# Design review: a minibinder for the Pleurotus DUF6699 domain-containing protein

Target sequence: MSHIVLNPLLQYSQHDLPGGNRCRIKWDLRQPPCSSAQLIESDQTLSDTELAQHATHPPLNTLQIICGVLPFEWPIIAQNPTGVTIADVLQAIHQTVMVQIKQNEYDALSLKQRNRIAQIFDTRWRASLEPRTIWSFGVLRVDCLLNHTIFAGLTMTIEGTDACIVSLRRVN

Starting binder: MTKTLRFNILEEQPLFPIEGGDEGNIQFFARGVDSNEIVNLLISALNEEGEKDYQRLVNMNKKESFVIESVEIKDGILTVTVEE

Modelled complex:
Amino acid sequence: MSHIVLNPLLQYSQHDLPGGNRCRIKWDLRQPPCSSAQLIESDQTLSDTELAQHATHPPLNTLQIICGVLPFEWPIIAQNPTGVTIADVLQAIHQTVMVQIKQNEYDALSLKQRNRIAQIFDTRWRASLEPRTIWSFGVLRVDCLLNHTIFAGLTMTIEGTDACIVSLRRVN
Amino acid sequence: MTKTLRFNILEEQPLFPIEGGDEGNIQFFARGVDSNEIVNLLISALNEEGEKDYQRLVNMNKKESFVIESVEIKDGILTVTVEE
Repeated sequence: MSHIVLNPLLQYSQHDLPGGNRCRIKWDLRQPPCSSAQLIESDQTLSDTELAQHATHPPLNTLQIICGVLPFEWPIIAQNPTGVTIADVLQAIHQTVMVQIKQNEYDALSLKQRNRIAQIFDTRWRASLEPRTIWSFGVLRVDCLLNHTIFAGLTMTIEGTDACIVSLRRVN
Repeated sequence: MTKTLRFNILEEQPLFPIEGGDEGNIQFFARGVDSNEIVNLLISALNEEGEKDYQRLVNMNKKESFVIESVEIKDGILTVTVEE
């Protein structure tokens, strides 16, 4: 059977890496990836060459990323006709989660979950450099992840098709 | 409304041990008890200071997901109660 292998930079490691990390890329989903995603080995942002590497071998033109802790089915799909790159993957995740949650979605959550998300949102806008602006954008999908916004790598599905699972870690 | 979904587990692959606030993921290759279909499933949980907060059951073959109310794995059977 054809076998899709993730780029080693994106791969979730079953074993601890330096600093207790699980992926060679460390990145907070709430930050733009090209300016904030770092390699754990160097503590430097990814280079243009690294960002341009293909996300998989063989290259795929479409890669679905599944985040099972999000409360709703919000598709995360990286697409590139010349092969999905690391940049494409990180940007697809970021762009998907940095969207305002719809009122009907928010209302469908339990009271407990809404209270948790509201506290995350409150902390985020009060701590921002532009609190009024951030407050006016409202609750984002990423607030539903509570404190689990650290990218911890990808794992291909058991069938090894064109889908992978993103893993997250808690912010310190 | 809730419903219960039951699966015979054919293969399970815990992606990560759940510890200290890390997200927990478990993939299953499974056969539906009632449907007899083979499916690839994902169960994910937030791990908040030792408490597992199960989020969604994802059927990766049918591209559908459900909000989890409860999960039980016993004697090779995955039983998931979900909200409709």

All structures and binding outcomes here were computed, with no experimental measurements behind them.

Candidate 1. With F29G and L42F, the binder was predicted to rank below the reference, the best design so far and at this point the starting one. Glycine gave up F29's packing against target E159, while F42 kept leucine's contact with target I165 and added T155. Binder N25 also lost its hydrogen bond to target S167. The added packing may not have repaid these losses.

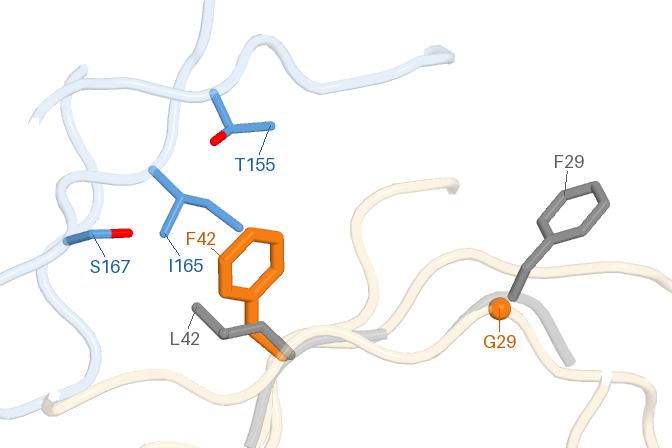
L42F and F29G by target T155, I165 and S167, with the old binder overlaid on the new pose (old side chains gray, new ones orange, target residues blue). Throughout, dashed lines are the polar contacts of just the one model drawn; the text follows the consensus of the predictions, so the two can differ.

Candidate 2. The G21D, N40Y variant showed greatly reduced predicted binding, with no reliable bound structure. The backbone of loop residue G21 had hydrogen-bonded to target H148, while N40 only grazed target T157, I158 and E159. Either a stiffer loop or a bulky ring could have been responsible.

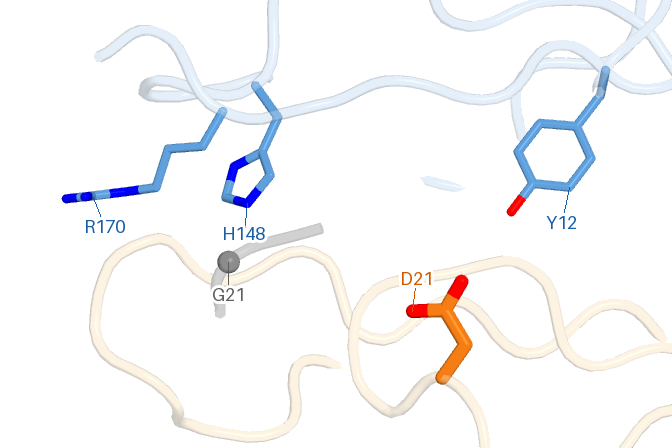
G21D near target Y12, H148 and R170, overlaid on the earlier pose.

Candidate 3. L15Q with M60F was likely neutral for binding, and the reference stayed. Glutamine lost loop residue L15's backbone hydrogen bond to target Q14 and its packing on I165, but kept T155 and reached Y12. F60 retained methionine's contacts with target I66 and T157 and added I165, perhaps making up the hydrophobic contact lost at binder position 15.

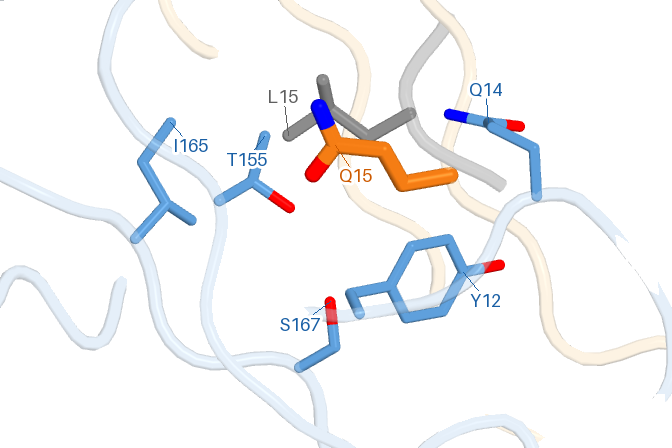
L15Q with target Y12, Q14, T155, I165 and S167.

Candidate 4. L15I and D53L made the binder bind far worse in the prediction, leaving its placement uncertain. L15 had rested on target T155 and I165, and strand residue D53 had formed a salt bridge with target R116. Leucine cannot replace that charge, and isoleucine's branching near the backbone may have disturbed the loop.

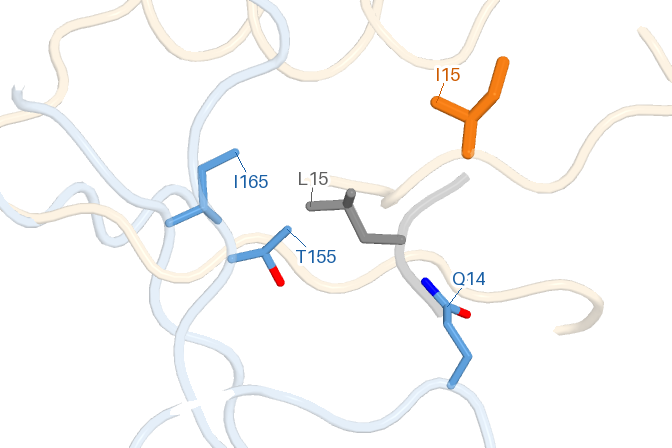
L15I near target Q14, T155 and I165, overlaid on the earlier pose.

Candidate 5. With Q55L and V58F in place, the binder was predicted to fall far short of the reference, and no dependable complex emerged. On the fourth binder strand, Q55 had lain against target V69 and V58 had just reached I66. More hydrophobic bulk looked compatible with those partners, so the contacts did not explain the result.

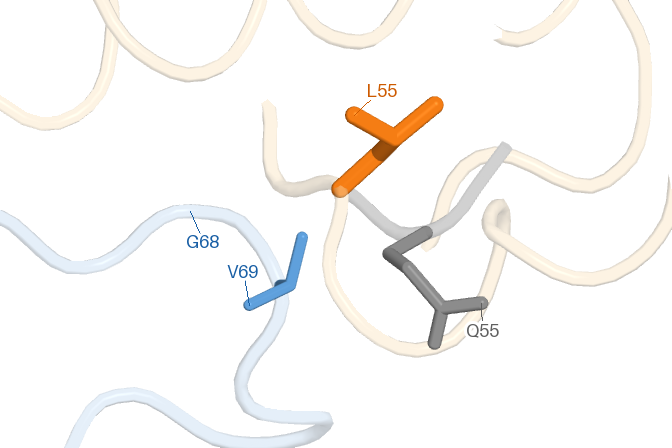
Q55L near target G68 and V69, overlaid on the earlier pose.

Candidate 6. With E11W and K63S, the binder likely ranked far below the reference and could not be placed with confidence. E11 had only brushed target I158, and K63 target Q64. Contacts this light offered no explanation, although both substitutions removed a charge from the binder.

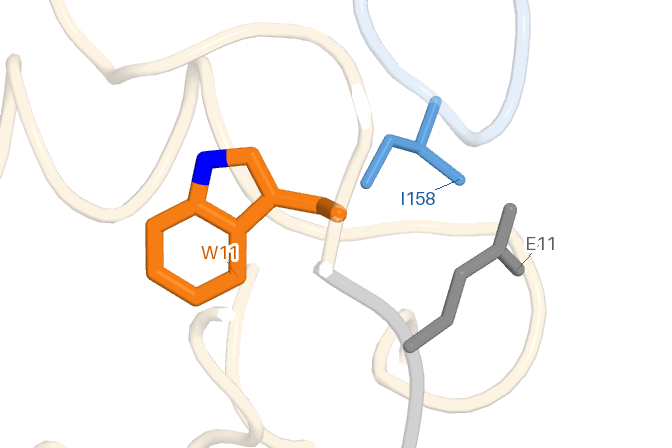
E11W near target I158, overlaid on the earlier pose.

Candidate 7. The N25W, L42R variant showed sharply reduced computed binding and no settled binding mode. Both original strand residues had packed on target I165, and N25 had also hydrogen-bonded to S167. A large ring and a positive charge around the same hydrophobic side chain may have been hard to accommodate.

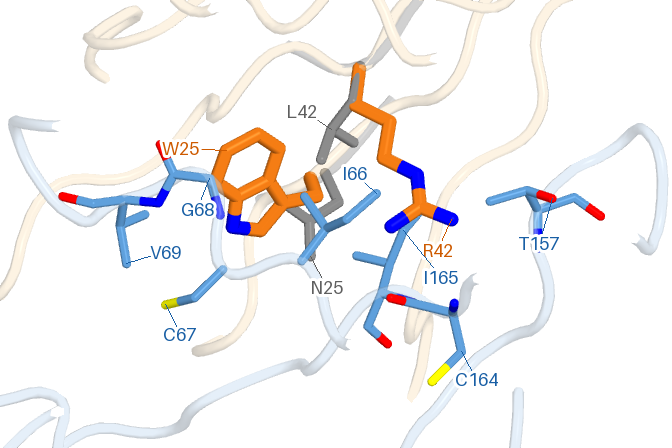
L42R and N25W near target I66, G68, V69, T157 and I165, overlaid on the earlier pose.

Candidate 8. F16W with N25Q was likely beneficial for binding, and this candidate became the reference. W16 kept phenylalanine's packing on target Y12 and added a backbone hydrogen bond to it. Q25 exchanged asparagine's contacts with target I165 and S167 for a hydrogen bond to the V166 backbone, plausibly helped by its longer reach. Binder M60 gained contact with target I165, while binder D22 lost its salt bridge to target R169. Neither substitution could be credited alone.

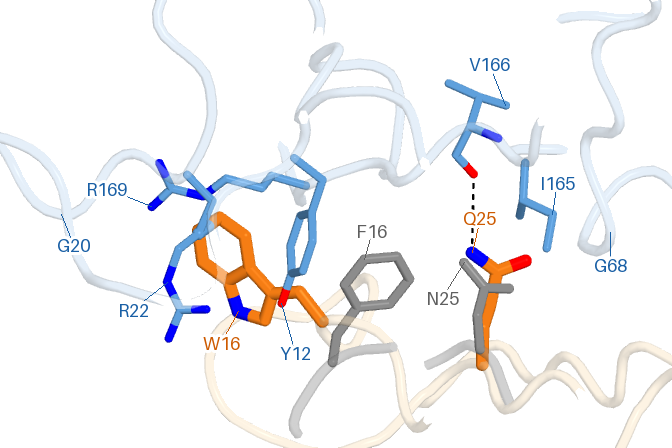
F16W and N25Q with target Y12, R22, I165, V166 and R169.

Candidate 9. E23I and S65D were predicted to make binding much worse, and gave no credible complex. E23 had no persistent target contact in the new reference, whereas S65 hydrogen-bonded to and packed against target E73. Aspartate there would face another negative charge, making repulsion a reasonable suspicion.

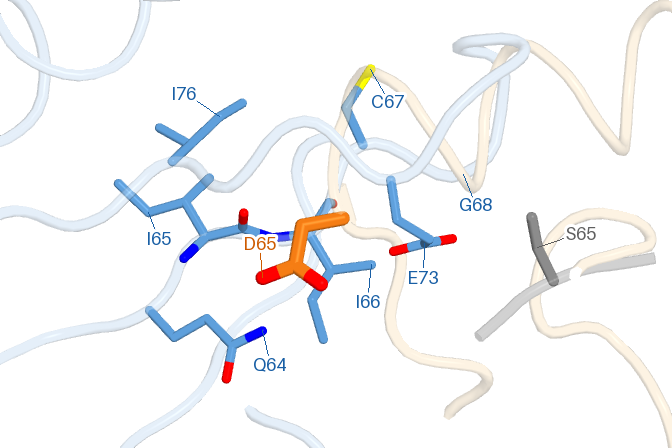
S65D near target Q64, I66, G68 and E73, overlaid on the earlier pose.

Candidate 10. With V58H and S65D in place, the modelled binder greatly underperformed the reference and lacked a reliable position. V58 had sat at the fringe of target I66, G68 and E73, where histidine added polar bulk. A second loss involving S65D strengthened the case against an acid beside target E73, without isolating it.

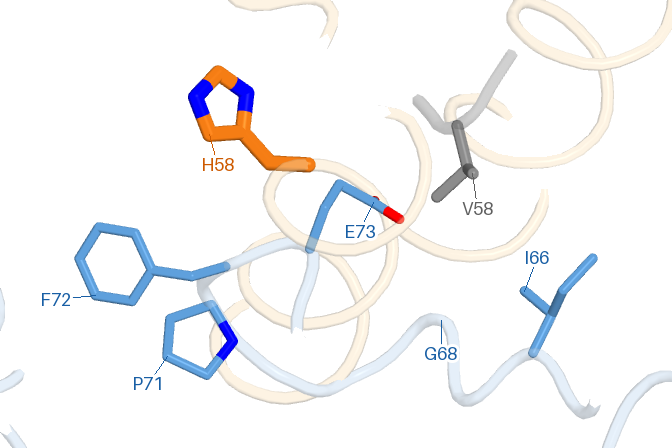
V58H near target I66, G68, P71, F72 and E73, overlaid on the earlier pose.

Candidate 11. With G21D and E23I, the binder likely ranked above the reference, and it took over that role with F16W and N25Q retained. Position 21 made no lasting target contact as either glycine or aspartate. Unlike the glutamate it replaced, I23 packed on target V69 and H148, although binder S44 lost contact with V69. A nonpolar side chain against that valine offered a plausible reason for the gain, but the two substitutions were not separated. Their tolerance here shifted suspicion toward their earlier partners, N40Y and S65D.

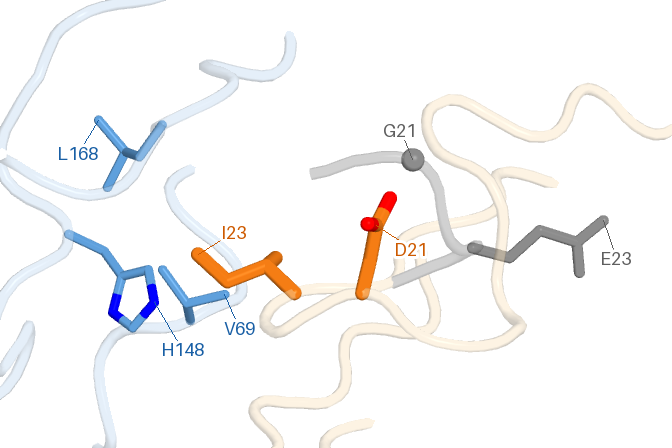
E23I and G21D with target V69, H148 and L168, the old binder overlaid on the new pose.

Candidate 12. The N40Y, D53L variant showed much weaker predicted binding, with no trustworthy bound arrangement. In this reference, N40 hydrogen-bonded to target E159, and D53 formed salt bridges with both K112 and R116 on a target helix. Tyrosine may have been too large for the first site, and leucine could not pair with either positive charge.

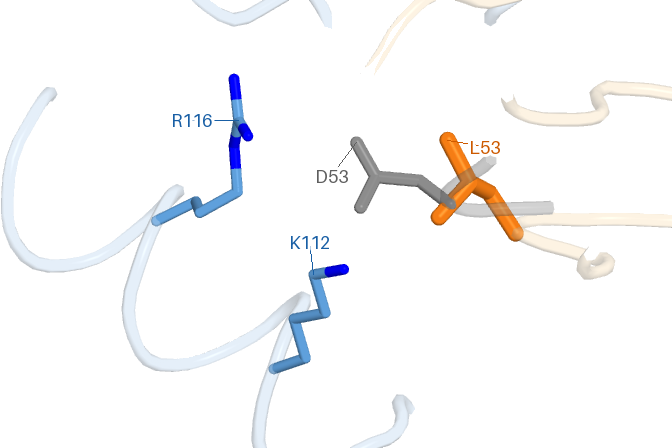
D53L with target K112 and R116.

Candidate 13. L15I with N61R was likely very detrimental to binding, and the complex was not confidently modelled. L15 had packed on target T155 and I165, its backbone now hydrogen-bonded to Y12, while N61 scarcely reached target E159. Arginine might have complemented that acid, so suspicion fell more on L15I. Since glutamine had been tolerated at position 15 alongside M60F, shape seemed a likelier problem than hydrophobicity.

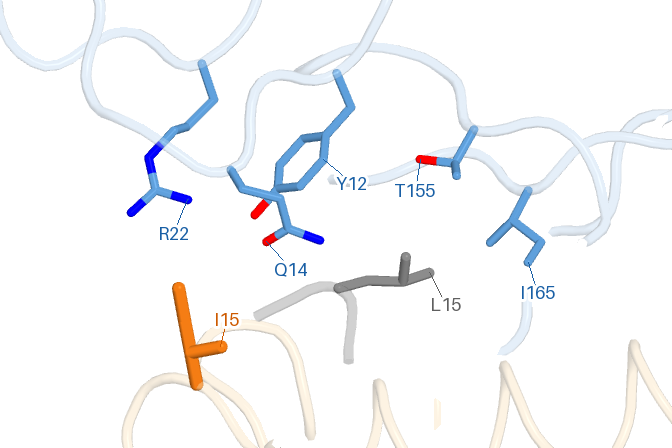
L15I near target Y12, Q14, R22, T155 and I165, overlaid on the earlier pose.

Candidate 14. D22M and L46I made the binder bind worse by prediction. Loop residue D22 had hydrogen-bonded to target H148 and formed a salt bridge with R170, but methionine held no stable contact. I46 packed on target V69 and H148 in place of leucine's partner, L146, and binder R56 lost its hydrogen bond to the target L70 backbone. The lost polar interactions probably outweighed the new packing.

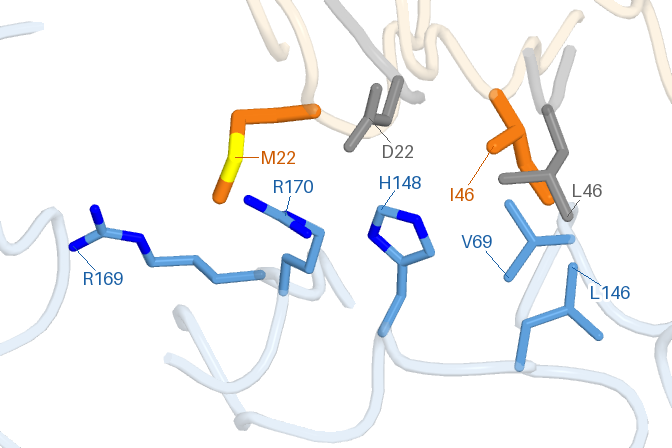
L46I and D22M with target V69, L146, H148, R169 and R170.

Candidate 15. With D53L and V58H in place, the binder was expected to trail the reference by a wide margin, and its placement was unresolved. D53L removed the charge paired with target K112 and R116, while V58H enlarged a residue that had only skimmed target I66. Both had appeared in earlier large losses, so the blame could not be divided.

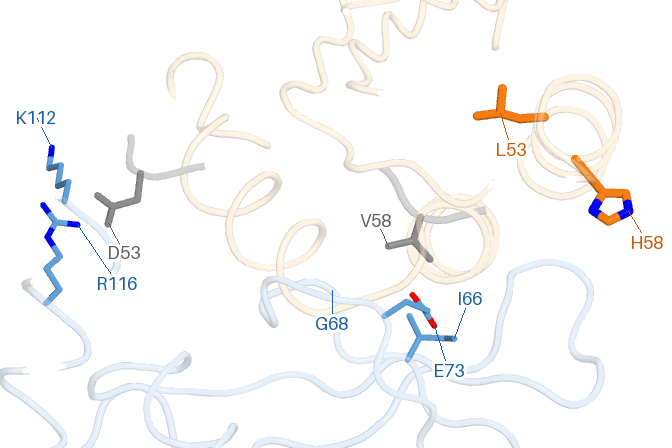
D53L and V58H near target I66, G68, E73, K112 and R116, overlaid on the earlier pose.

The best design overall was candidate 11, carrying F16W, G21D, E23I and N25Q. It had a confidently modelled interface and was predicted to bind better than the starting design.

Final binder: MTKTLRFNILEEQPLWPIEGDDIGQIQFFARGVDSNEIVNLLISALNEEGEKDYQRLVNMNKKESFVIESVEIKDGILTVTVEE

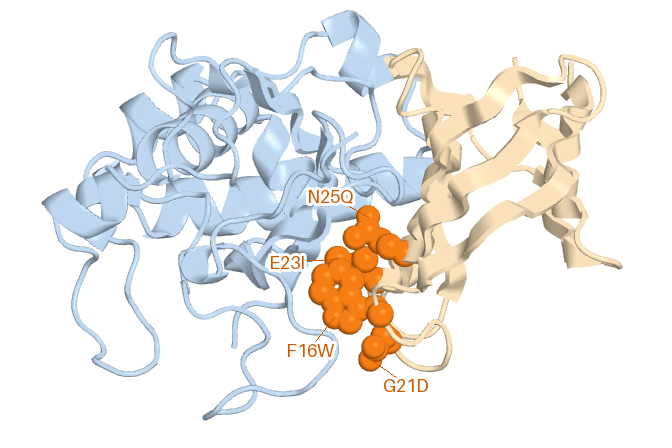
The final complex, with the target pale blue, the binder pale orange and the side chains changed from the start as orange spheres.

The predictions favored nonpolar packing supported by hydrogen bonds to the target backbone. Binder L15, L42 and M60 gathered around target I165, while I23 met V69, F29 met I158 and E159, and L46 met L146. Binder Q25 bonded to the backbone of target V166, Q27 to M156 and I158, Y54 to V69, and R56 to L70. W16 was carried forward, but its contact with target Y12 did not persist in the final model.

They also favored acids facing the target's basic residues: binder D53 and E51 at the K112 and R116 patch, and D22 and E48 at R170. Small polar side chains appeared to suit binder positions 40 and 65, beside target E159 and E73.

The substitutions most consistently disfavored were D53L, S65D, N40Y, L15I and V58H, each of which accompanied a large predicted loss whenever it appeared. Each was always paired with another substitution, so these remained inferences. Light contact was no sign of spare room either, since every candidate that enlarged binder residue 40 or 58 fared much worse in the predictions.